# Design review: a nanobody against archaeal Spt5

The target is the transcription elongation factor Spt5 from Archaea, a protein that works with RNA polymerase during transcription. The binder is a nanobody, numbered sequentially along the chain shown. The verdicts below come from computed interface scores, and the structures are models too; no affinity was measured.

Target sequence: MNELPGEGNIFAIRTTIGQEKAVAEIIERRVKGSKDIDIRAILVPETLNGYVFIEAGSLKDVLTAASGIPHVRGQVSGKVKLEDIEHFITVKSQVEMISAGDVVEVIRGPFKGERATILRVDTSKEEVVLELIESPNPIPIRVHADYVKLVERRGEEEEEEEEE

Starting nanobody: QVQLVESGGGLAQAGGSLRLSCAASGRTSSIEYVAWFRQPPGKEREFVAAGSLSSDSTYYADSVKGRFTISRDNAKNTVYLQMNSLKPEDTAVYYCAAAGAELDVGGGRNDYWGQGTQVTVSS

Computed backbone of the complex, before any changes:
């Protein structure tokens, strides 16, 4: 069964990067040991570090389940909608988070460690076409999106200035 | 629609040289990039070098930089791989591949492939 929970109450817990699974396991054990905590699903996205998503009956259930757990850094205020996280669960999100003009680092294959500019993204095949920045006359190279890691979004002021 | 034929493989001693050729025929106007790959015994195929048919652009795997040189003769529709300072670890079947718009350096999705030529480097 690959469906996510419905549009019930989904909350996000921030964690220390790298500790997401450990936190989720502790919460799972508490829920299994308690009949009073309405936790319905616990989601640890492979492509989004530092977060655990929880479907629960209320925020109180989440706070109770997460109380005192090491590496919990708080709860993200505001609502989390299923549509906001769905692509992290059902589709590899790497290709959807990369746009033309972005700078990436190649993390697999013959150019591992090189920086590149994204020319084109093929979402349906989960591939990108890139050119190595160090090459004076670069050759366009197609690789799977898993071979790259986003380093810098395109220097467009629209997105990066708003984040500062 | 494009056929690629490799030649020039054979036996060399460590420190020696070989020159591989990749001759293209058919509708060669449909290709722009040519790459060499190799498959060592018991290993997966790996990228070696790439070049453009219309510019001086080249890429090399780190393991061959300074030792191998890709070049071309557009009048003969042929791309060469000059392999100098050969090592036993260069032993592999060498393949050329071609693409029209972009190269797939992981292999598998390039438009055309040759059948390969064996290179064996002895100690």
């Amino acid at each position: 069964m690959n469906e996510l929970p419905g549009e019930g109450n989904i909350f996000a817990i921030r964690t220390t990067i790298g500790q997401e699974k450990a936190v989720a396991e502790i919460i799972e054990r508490r829920v299994k040991g308690s009949k009073d905590i309405d936790i319905r699903a616990i989601l640890v996205p492979e492509t989004l570090n530092g977060y655990v998503f929880i479907e629960a009956g209320s925020l109180k259930d989440v706070l109770t389940a997460a109380s005192g757990i090491p590496h919990v850094r708080g709860q993200v205020s505001g609502k989390v909608k299923l549509e906001d996280i769905e692509h992290f669960i059902t589709v590899k999100s790497q290709v959807e988070m990369i746009s033309a003009g972005d700078v990436v680092e190649v993390i697999r294959g013959p150019f591992k460690g090189e920086r590149a500019t994204i020319l084109r993204v093929d979402t349906s095949k989960e591939e990108v076409v890139l050119e190595l920045i160090e090459s004076p006359n670069p050759i366009p190279i197609r690789v799977h999106a898993d071979y790259v890691k986003l380093v810098e979004r395109r220097g467009e002021e629209e997105e990066e200035e708003e984040e500062e | 629609q494009v056929q690629l034929v490799e030649s020039g493989g054979g036996l060399a001693q460590a420190g020696g040289s070989l020159r591989l050729s990749c001759a293209a025929s058919g509708r060669t106007s449909s290709i722009e990039y040519v790459a060499w790959f190799r498959q060592p015994p018991g290993k997966e195929r790996e990228f070696v070098a790439a070049g453009s048919l219309s510019s001086d652009s080249t890429y090399y795997a780190d393991s061959v930089k300074g030792r191998f040189t890709i070049s071309r003769d557009n009048a003969k529709n042929t791309v060469y791989l000059q392999m100098n300072s050969l090592k036993p670890e260069d032993t592999a079947v060498y393949y050329c591949a071609a693409a029209g718009a972009e190269l797939d350096v992981g292999g598998g999705r390039n438009d055309y492939w040759g059948q390969g030529t064996q290179v064996t480097v002895s100690s």

The site on the target mixes greasy and charged surface. Phe111, Ile139, Pro140 and Ile141 offer nonpolar contacts, Arg120 and Arg142 carry positive charge, and Glu127 is negative. The exposed backbone around Asn137 to Arg142 can also form hydrogen bonds.

In the starting model, the binder's CDR3 lies along this strand. Leu103 pairs backbone to backbone with Pro140 and Arg142, Glu102 forms salt bridges with Arg120 and Arg142, and Val105 sits against Pro110, Phe111 and Ile141. Arg109 forms a salt bridge with Glu127. From CDR2, Ser57 and Tyr59 reach the loop around Asn137 and Ile139, while Tyr33 in CDR1 and Phe47 in the framework add nonpolar contacts.

## 1. Leu103Ile with Val105Ile

This pair of CDR3 replacements came out ahead of the starting design in the prediction and became the best design so far. Leu103 had touched the target's Ile139 and paired with the backbone of Pro140 and Arg142; Ile103 kept the pairing but lost the Ile139 contact. Ile105 kept Val105's nonpolar neighbors, added Val143, and gained a backbone hydrogen bond with Arg142. The slightly larger side chain at 105 may suit this greasy patch, but the two replacements were made together, so neither can be credited alone.

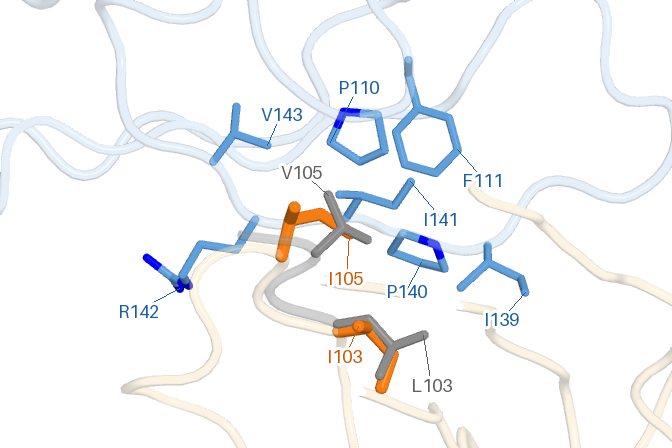
Leu103Ile and Val105Ile in CDR3, with target residues Pro110, Phe111, Ile139, Pro140, Ile141, Arg142 and Val143; old side chains are gray, new ones orange and target residues blue. In every panel, a dashed line is a polar contact in that particular model; the text goes by what most predictions agree on, which may be fewer bonds.

## 2. Ile103Glu with Asp104Ile

Predicted binding was weaker with this pair, and the best design so far was kept. Ile103 had paired with the backbone of Pro140 and Arg142; Glu103 held no lasting contact with the target. Asp104, which had touched Arg142 and sat near the like-charged Glu127, gave way to an isoleucine that met Pro140, Ile141 and Arg142. The modelled pose also shifted, and the binder's Tyr59 lost its contacts with Phe111 and Pro138. Losing the backbone pairing probably outweighed the new nonpolar contacts, though the trial cannot separate the two replacements.

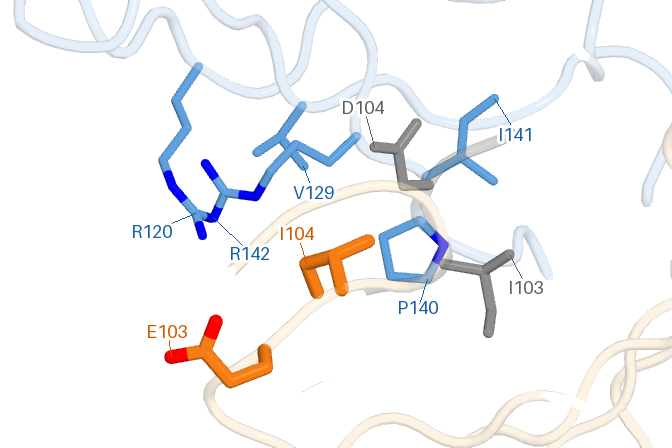
Ile103Glu and Asp104Ile, with the old binder laid onto the new pose and target residues Arg120, Val129, Pro140, Ile141 and Arg142 drawn.

## 3. Ile105Leu

Predicted affinity was essentially unchanged, so Ile105 stayed. Leucine reproduced isoleucine's contacts with the target's Pro110, Phe111, Ile141 and Val143, along with the backbone hydrogen bond to Arg142. The two side chains are equally large and both nonpolar, which plausibly explains the tie.

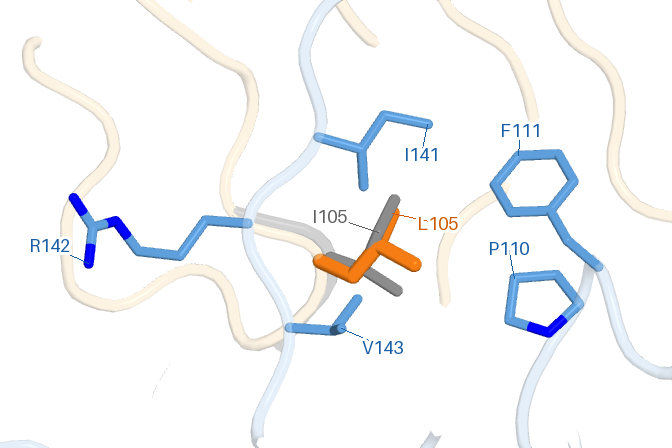
Ile105Leu in CDR3, with target residues Pro110, Phe111, Ile141, Arg142 and Val143.

## 4. Ala50Lys

This CDR2 replacement is expected to hurt binding badly, and it was not carried forward. Ala50 made only a light contact with the target's Ile139. With lysine there, the model did not settle on a trustworthy pose, so no new contacts can be described. A long, charged side chain may simply be a poor fit in a place where a tiny one sat beside a nonpolar residue.

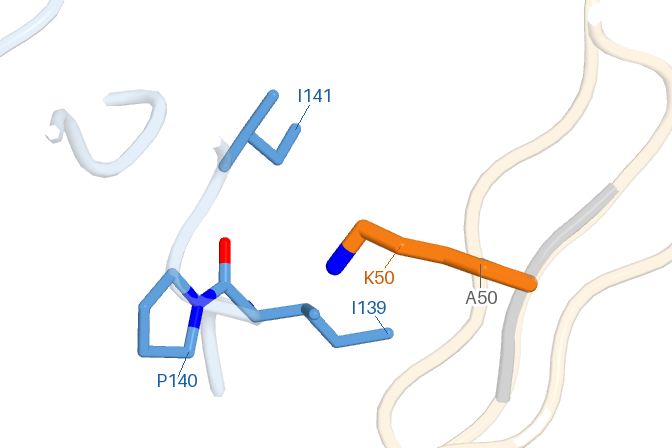
Ala50Lys, laid onto the earlier design's pose, with target residues Ile139, Pro140 and Ile141.

## 5. Ser57Gly

Predicted affinity increased, and Gly57 became part of the best design so far. Ser57, in CDR2, had used its side chain to hydrogen-bond to the backbone of the target's Asn137, and it also rested against Asn137 and Ile139. Glycine gave up that hydrogen bond and kept only light contact with both residues. The gain therefore came despite fewer visible interactions; one possible reading is that this tight spot prefers not to hold a side chain at all.

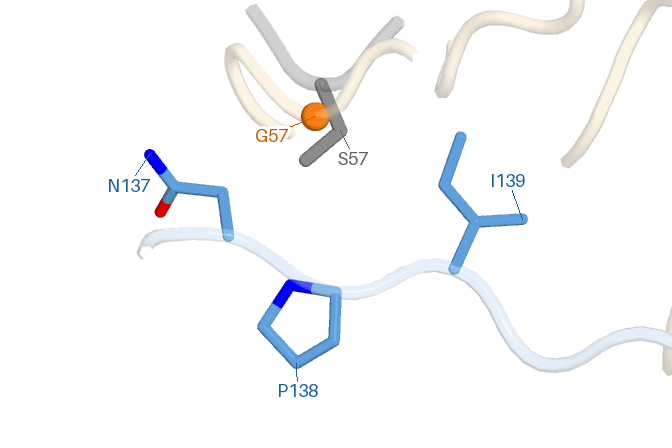
Ser57Gly in CDR2, with target residues Asn137, Pro138 and Ile139.

## 6. Ser55Thr

The prediction hardly moved, and Ser55 was retained. This CDR2 residue grazed the target's Asn137, and threonine, with its extra methyl group, made a fuller contact with the same residue. That small addition at the edge of the interface apparently brought no clear benefit.

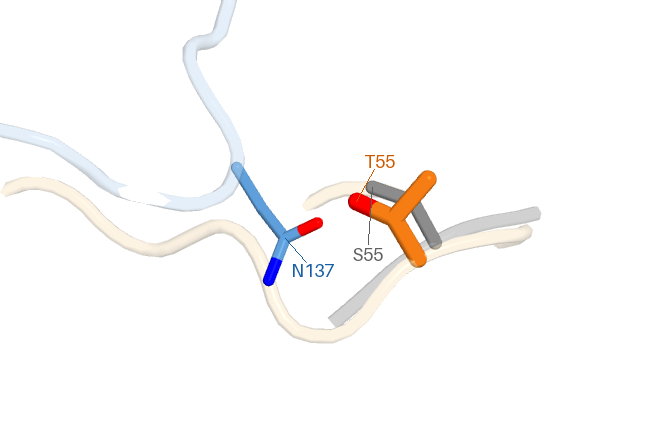
Ser55Thr in CDR2, with target residue Asn137.

## 7. Gly57Asn

Predicted binding was much weaker, and Gly57 stayed in place. Asparagine restored what glycine lacked: a side-chain hydrogen bond to the backbone of the target's Asn137 and firmer contact with Asn137 and Ile139. Those contacts look favorable on paper, so they do not explain the drop. The added bulk may be what costs the design.

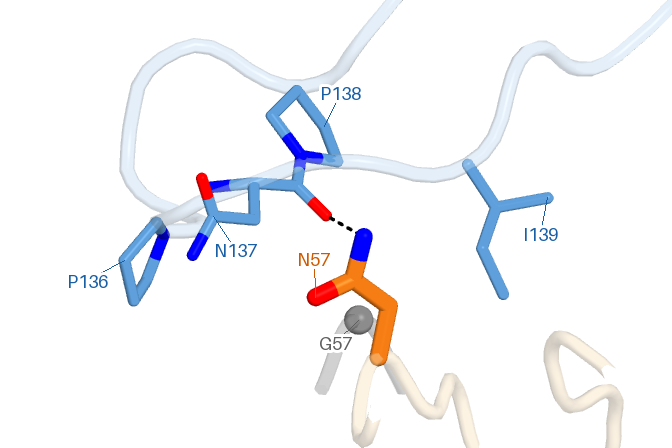
Gly57Asn in CDR2, with target residues Pro136, Asn137, Pro138 and Ile139.

## 8. Gly57Met

Methionine at the same position also came out behind, leaving the best design so far unchanged. Where Gly57 only brushed Asn137 and Ile139, Met57 spread over the target's Ser135, Pro136, Asn137 and Ile139. Meanwhile the binder's Tyr59 lost its side-chain hydrogen bond to the backbone of Leu132. Again, a larger side chain at 57 touched more of the target without a predicted benefit, which fits a preference for small size here.

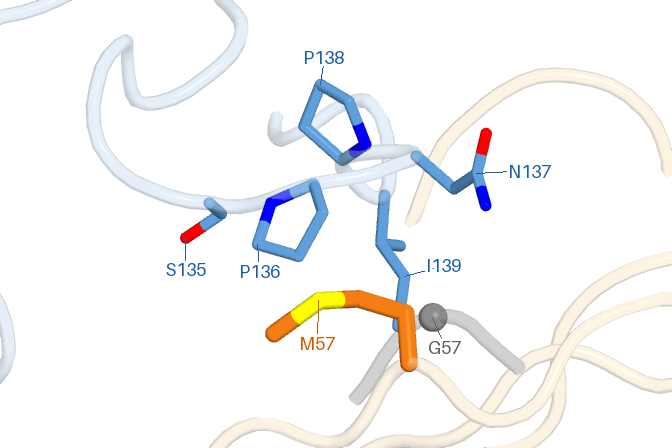
Gly57Met in CDR2, with target residues Ser135, Pro136, Asn137, Pro138 and Ile139.

## 9. Arg109Lys

This CDR3 replacement left the prediction about level, and Arg109 was kept. Arginine formed a salt bridge with the target's Glu127 while lying close to the like-charged Lys125 and Arg142. Lysine preserved the salt bridge and the contact with Lys125 but gave up the one with Arg142. Since both side chains are positive, the similar result is unsurprising.

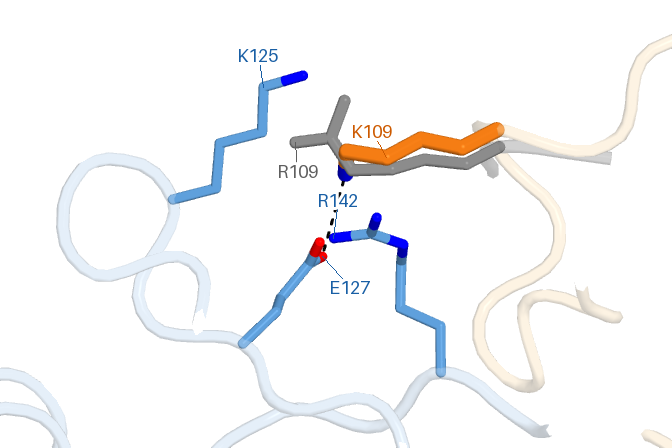
Arg109Lys in CDR3, with target residues Lys125, Glu127 and Arg142.

## 10. Glu102Tyr

Tyrosine in place of Glu102 is expected to hurt, and the replacement was dropped. Glu102 formed salt bridges with the target's Arg120 and Arg142 and touched Val129 and Pro140. Tyr102 stayed against all four residues and hydrogen-bonded to Arg120, but it carries no negative charge to set against the two arginines. That missing charge is the likeliest reason for the weaker prediction.

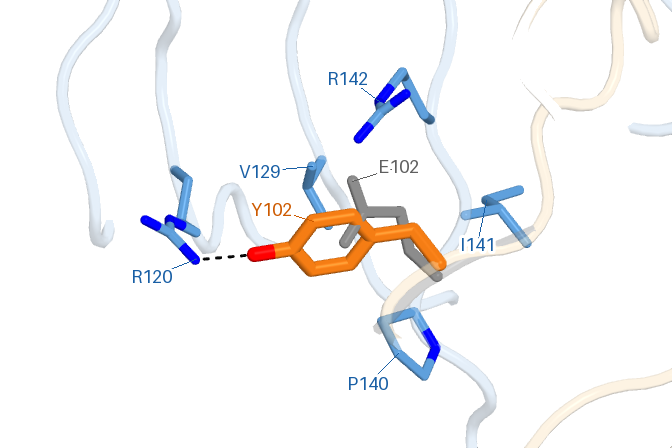
Glu102Tyr in CDR3, with target residues Arg120, Val129, Pro140, Ile141 and Arg142.

## 11. Asp56Gly with Arg109Asp

Together these replacements made little difference to the prediction, and neither was adopted. Asp56, in CDR2, had only skimmed the target's Asn137, and Gly56 held no lasting contact. At 109, the salt bridge with Glu127 disappeared and Asp109 sat near that glutamate with the same charge. A loss would have seemed natural, and the contacts do not explain why none appeared. One replacement may have masked the other's effect.

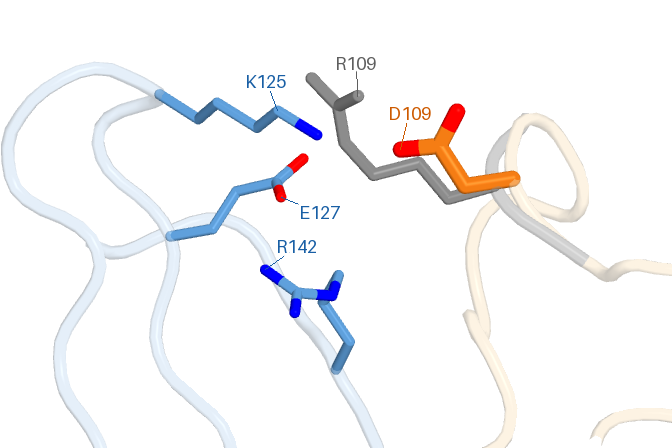
Arg109Asp, from the trial that also carried Asp56Gly, with target residues Lys125, Glu127 and Arg142.

## 12. Gly51Pro

Predicted affinity decreased, so Gly51 remained. Both glycine and proline at this CDR2 position made only slight contact with the target's Ile139. Elsewhere, the binder's Asp62 came near the like-charged Glu114. The direct contacts say little about the loss; proline's rigidity, replacing glycine's flexibility, may have disturbed the loop.

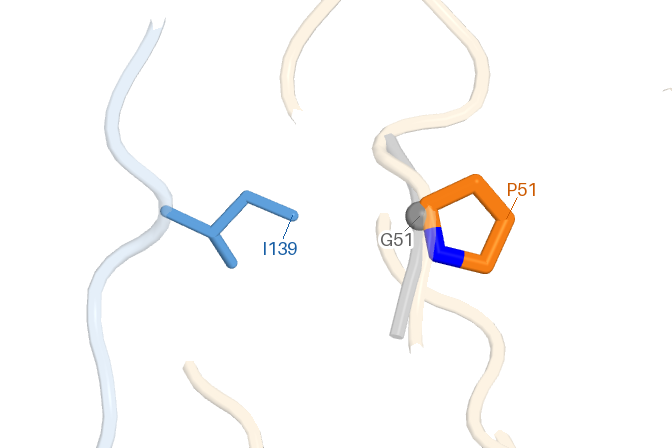
Gly51Pro in CDR2, with target residue Ile139.

## 13. Asp104Met

The prediction stayed about where it was, and Asp104 was kept. Asp104 touched the target's Arg142; Met104 added Glu127 and Val143. Against that, Ile103 lost its backbone hydrogen bond with Pro140, Arg109 lost some contact with Glu127, and Asp62 again approached Glu114. These gains and losses may roughly cancel.

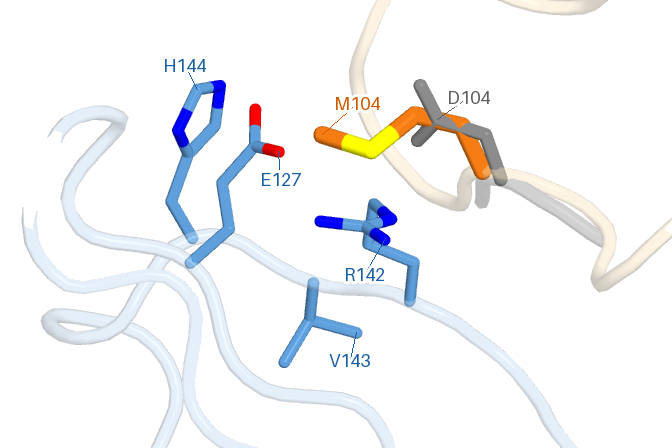
Asp104Met in CDR3, with target residues Glu127, Arg142, Val143 and His144.

## 14. Tyr59Ala

With this CDR2 replacement predicted binding was stronger, and Ala59 joined the best design so far. Tyr59 had covered the target's Phe111, Leu132, Ser135, Pro138, Ile139 and Ile141, with side-chain hydrogen bonds to the backbone of Leu132 and Ile139. Ala59 kept only Phe111 and Ile139. In exchange, Thr58 and Asp62 gained backbone hydrogen bonds with Asn137 and Pro110, and Ile105 moved its contact from Ile141 to Tyr147. Removing the bulky ring may have let the neighboring backbone settle closer.

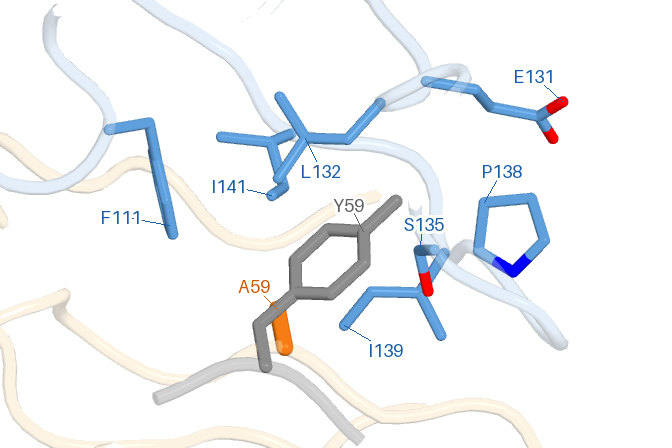
Tyr59Ala in CDR2, with target residues Phe111, Glu131, Leu132, Ser135, Pro138, Ile139 and Ile141.

## 15. Ile103Lys

Lysine at 103 came out far behind in the prediction, and Ile103 was retained. Ile103 paired backbone to backbone with the target's Pro140 and Arg142. No reliable pose emerged for the lysine variant, so its contacts cannot be compared. Its positive charge, introduced close to Arg142, is a plausible source of trouble.

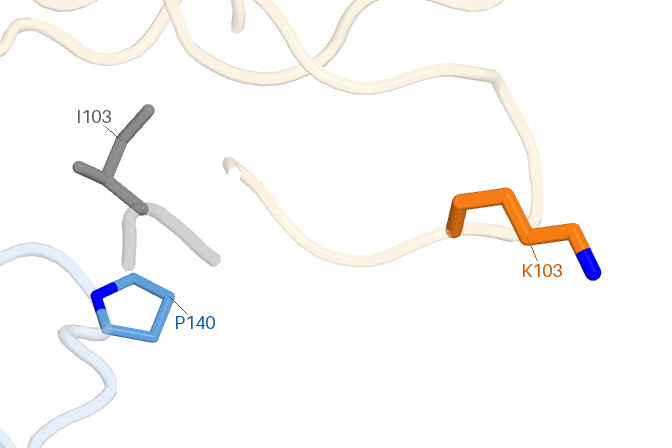
Ile103Lys, laid onto the earlier design's pose, with target residue Pro140.

## 16. Gly57Asn, with Ala59 present

Retested beside Ala59, asparagine at 57 again gave weaker predicted binding, and Gly57 stayed. Its side chain now hydrogen-bonded to the backbone of the target's Pro138 and rested on Asn137. Ala59, however, lost its contact with Ile139, and Ile105 swapped Tyr147 for Ile141. The extra size at 57 remains the simplest explanation, even with the tyrosine gone.

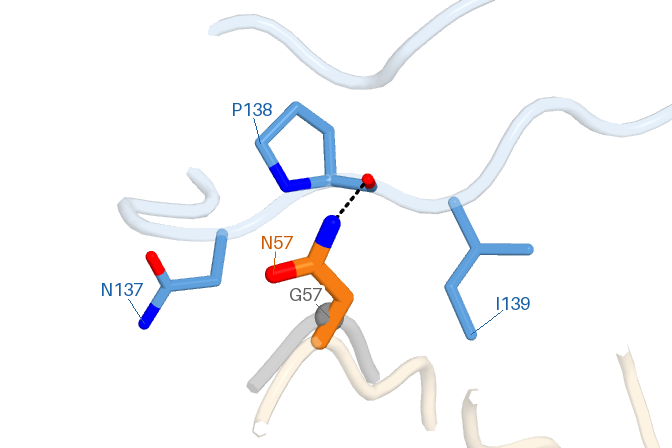
Gly57Asn in the design carrying Ala59, with target residues Asn137, Pro138 and Ile139.

## The design that came through

The overall best design is the one reached with Tyr59Ala. It combines Leu103Ile, Val105Ile, Ser57Gly and Tyr59Ala, and its predicted affinity is much higher than the starting design's.

Final nanobody: QVQLVESGGGLAQAGGSLRLSCAASGRTSSIEYVAWFRQPPGKEREFVAAGSLSSDGTAYADSVKGRFTISRDNAKNTVYLQMNSLKPEDTAVYYCAAAGAEIDIGGGRNDYWGQGTQVTVSS

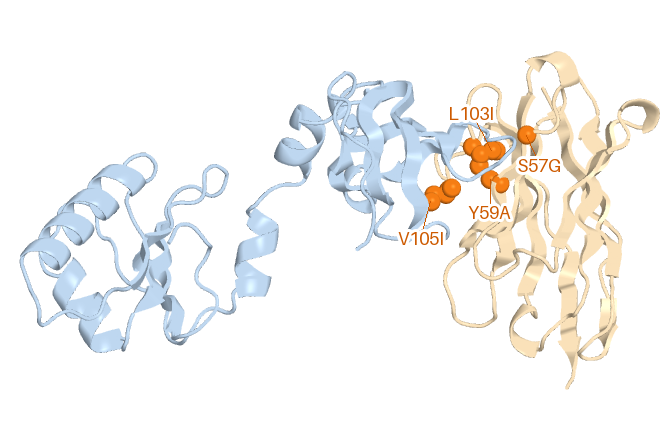
The whole final complex, with the target pale blue, the binder pale orange and the side chains that differ from the start shown as orange spheres.

## What this target wants from a binder

The predictions favor a CDR3 that pairs with the target's strand at Pro140 and Arg142. Position 103 should stay nonpolar: lysine was strongly disfavored, and glutamate fell behind in a paired trial. Position 105 wants a medium-sized nonpolar side chain against Pro110, Phe111 and Val143; isoleucine and leucine were equivalent, while the advantage over valine rests on a paired trial.

Position 102 favors a negative charge facing Arg120 and Arg142, since tyrosine could not replace it. Positions 104 and 109 look more forgiving. Methionine matched aspartate at 104, and lysine matched arginine at 109. Even aspartate at 109 cost nothing visible, though it was tried only together with Asp56Gly.

In CDR2, the predictions favor small residues: glycine at 57 over serine, asparagine or methionine, and alanine at 59 over tyrosine. Lysine at 50 and proline at 51 are best avoided, while 55 appears indifferent to threonine. The broader lesson is that more contacts did not reliably mean a better prediction. Here, trimming side chains near Asn137 and Ile139 was favored over filling the space.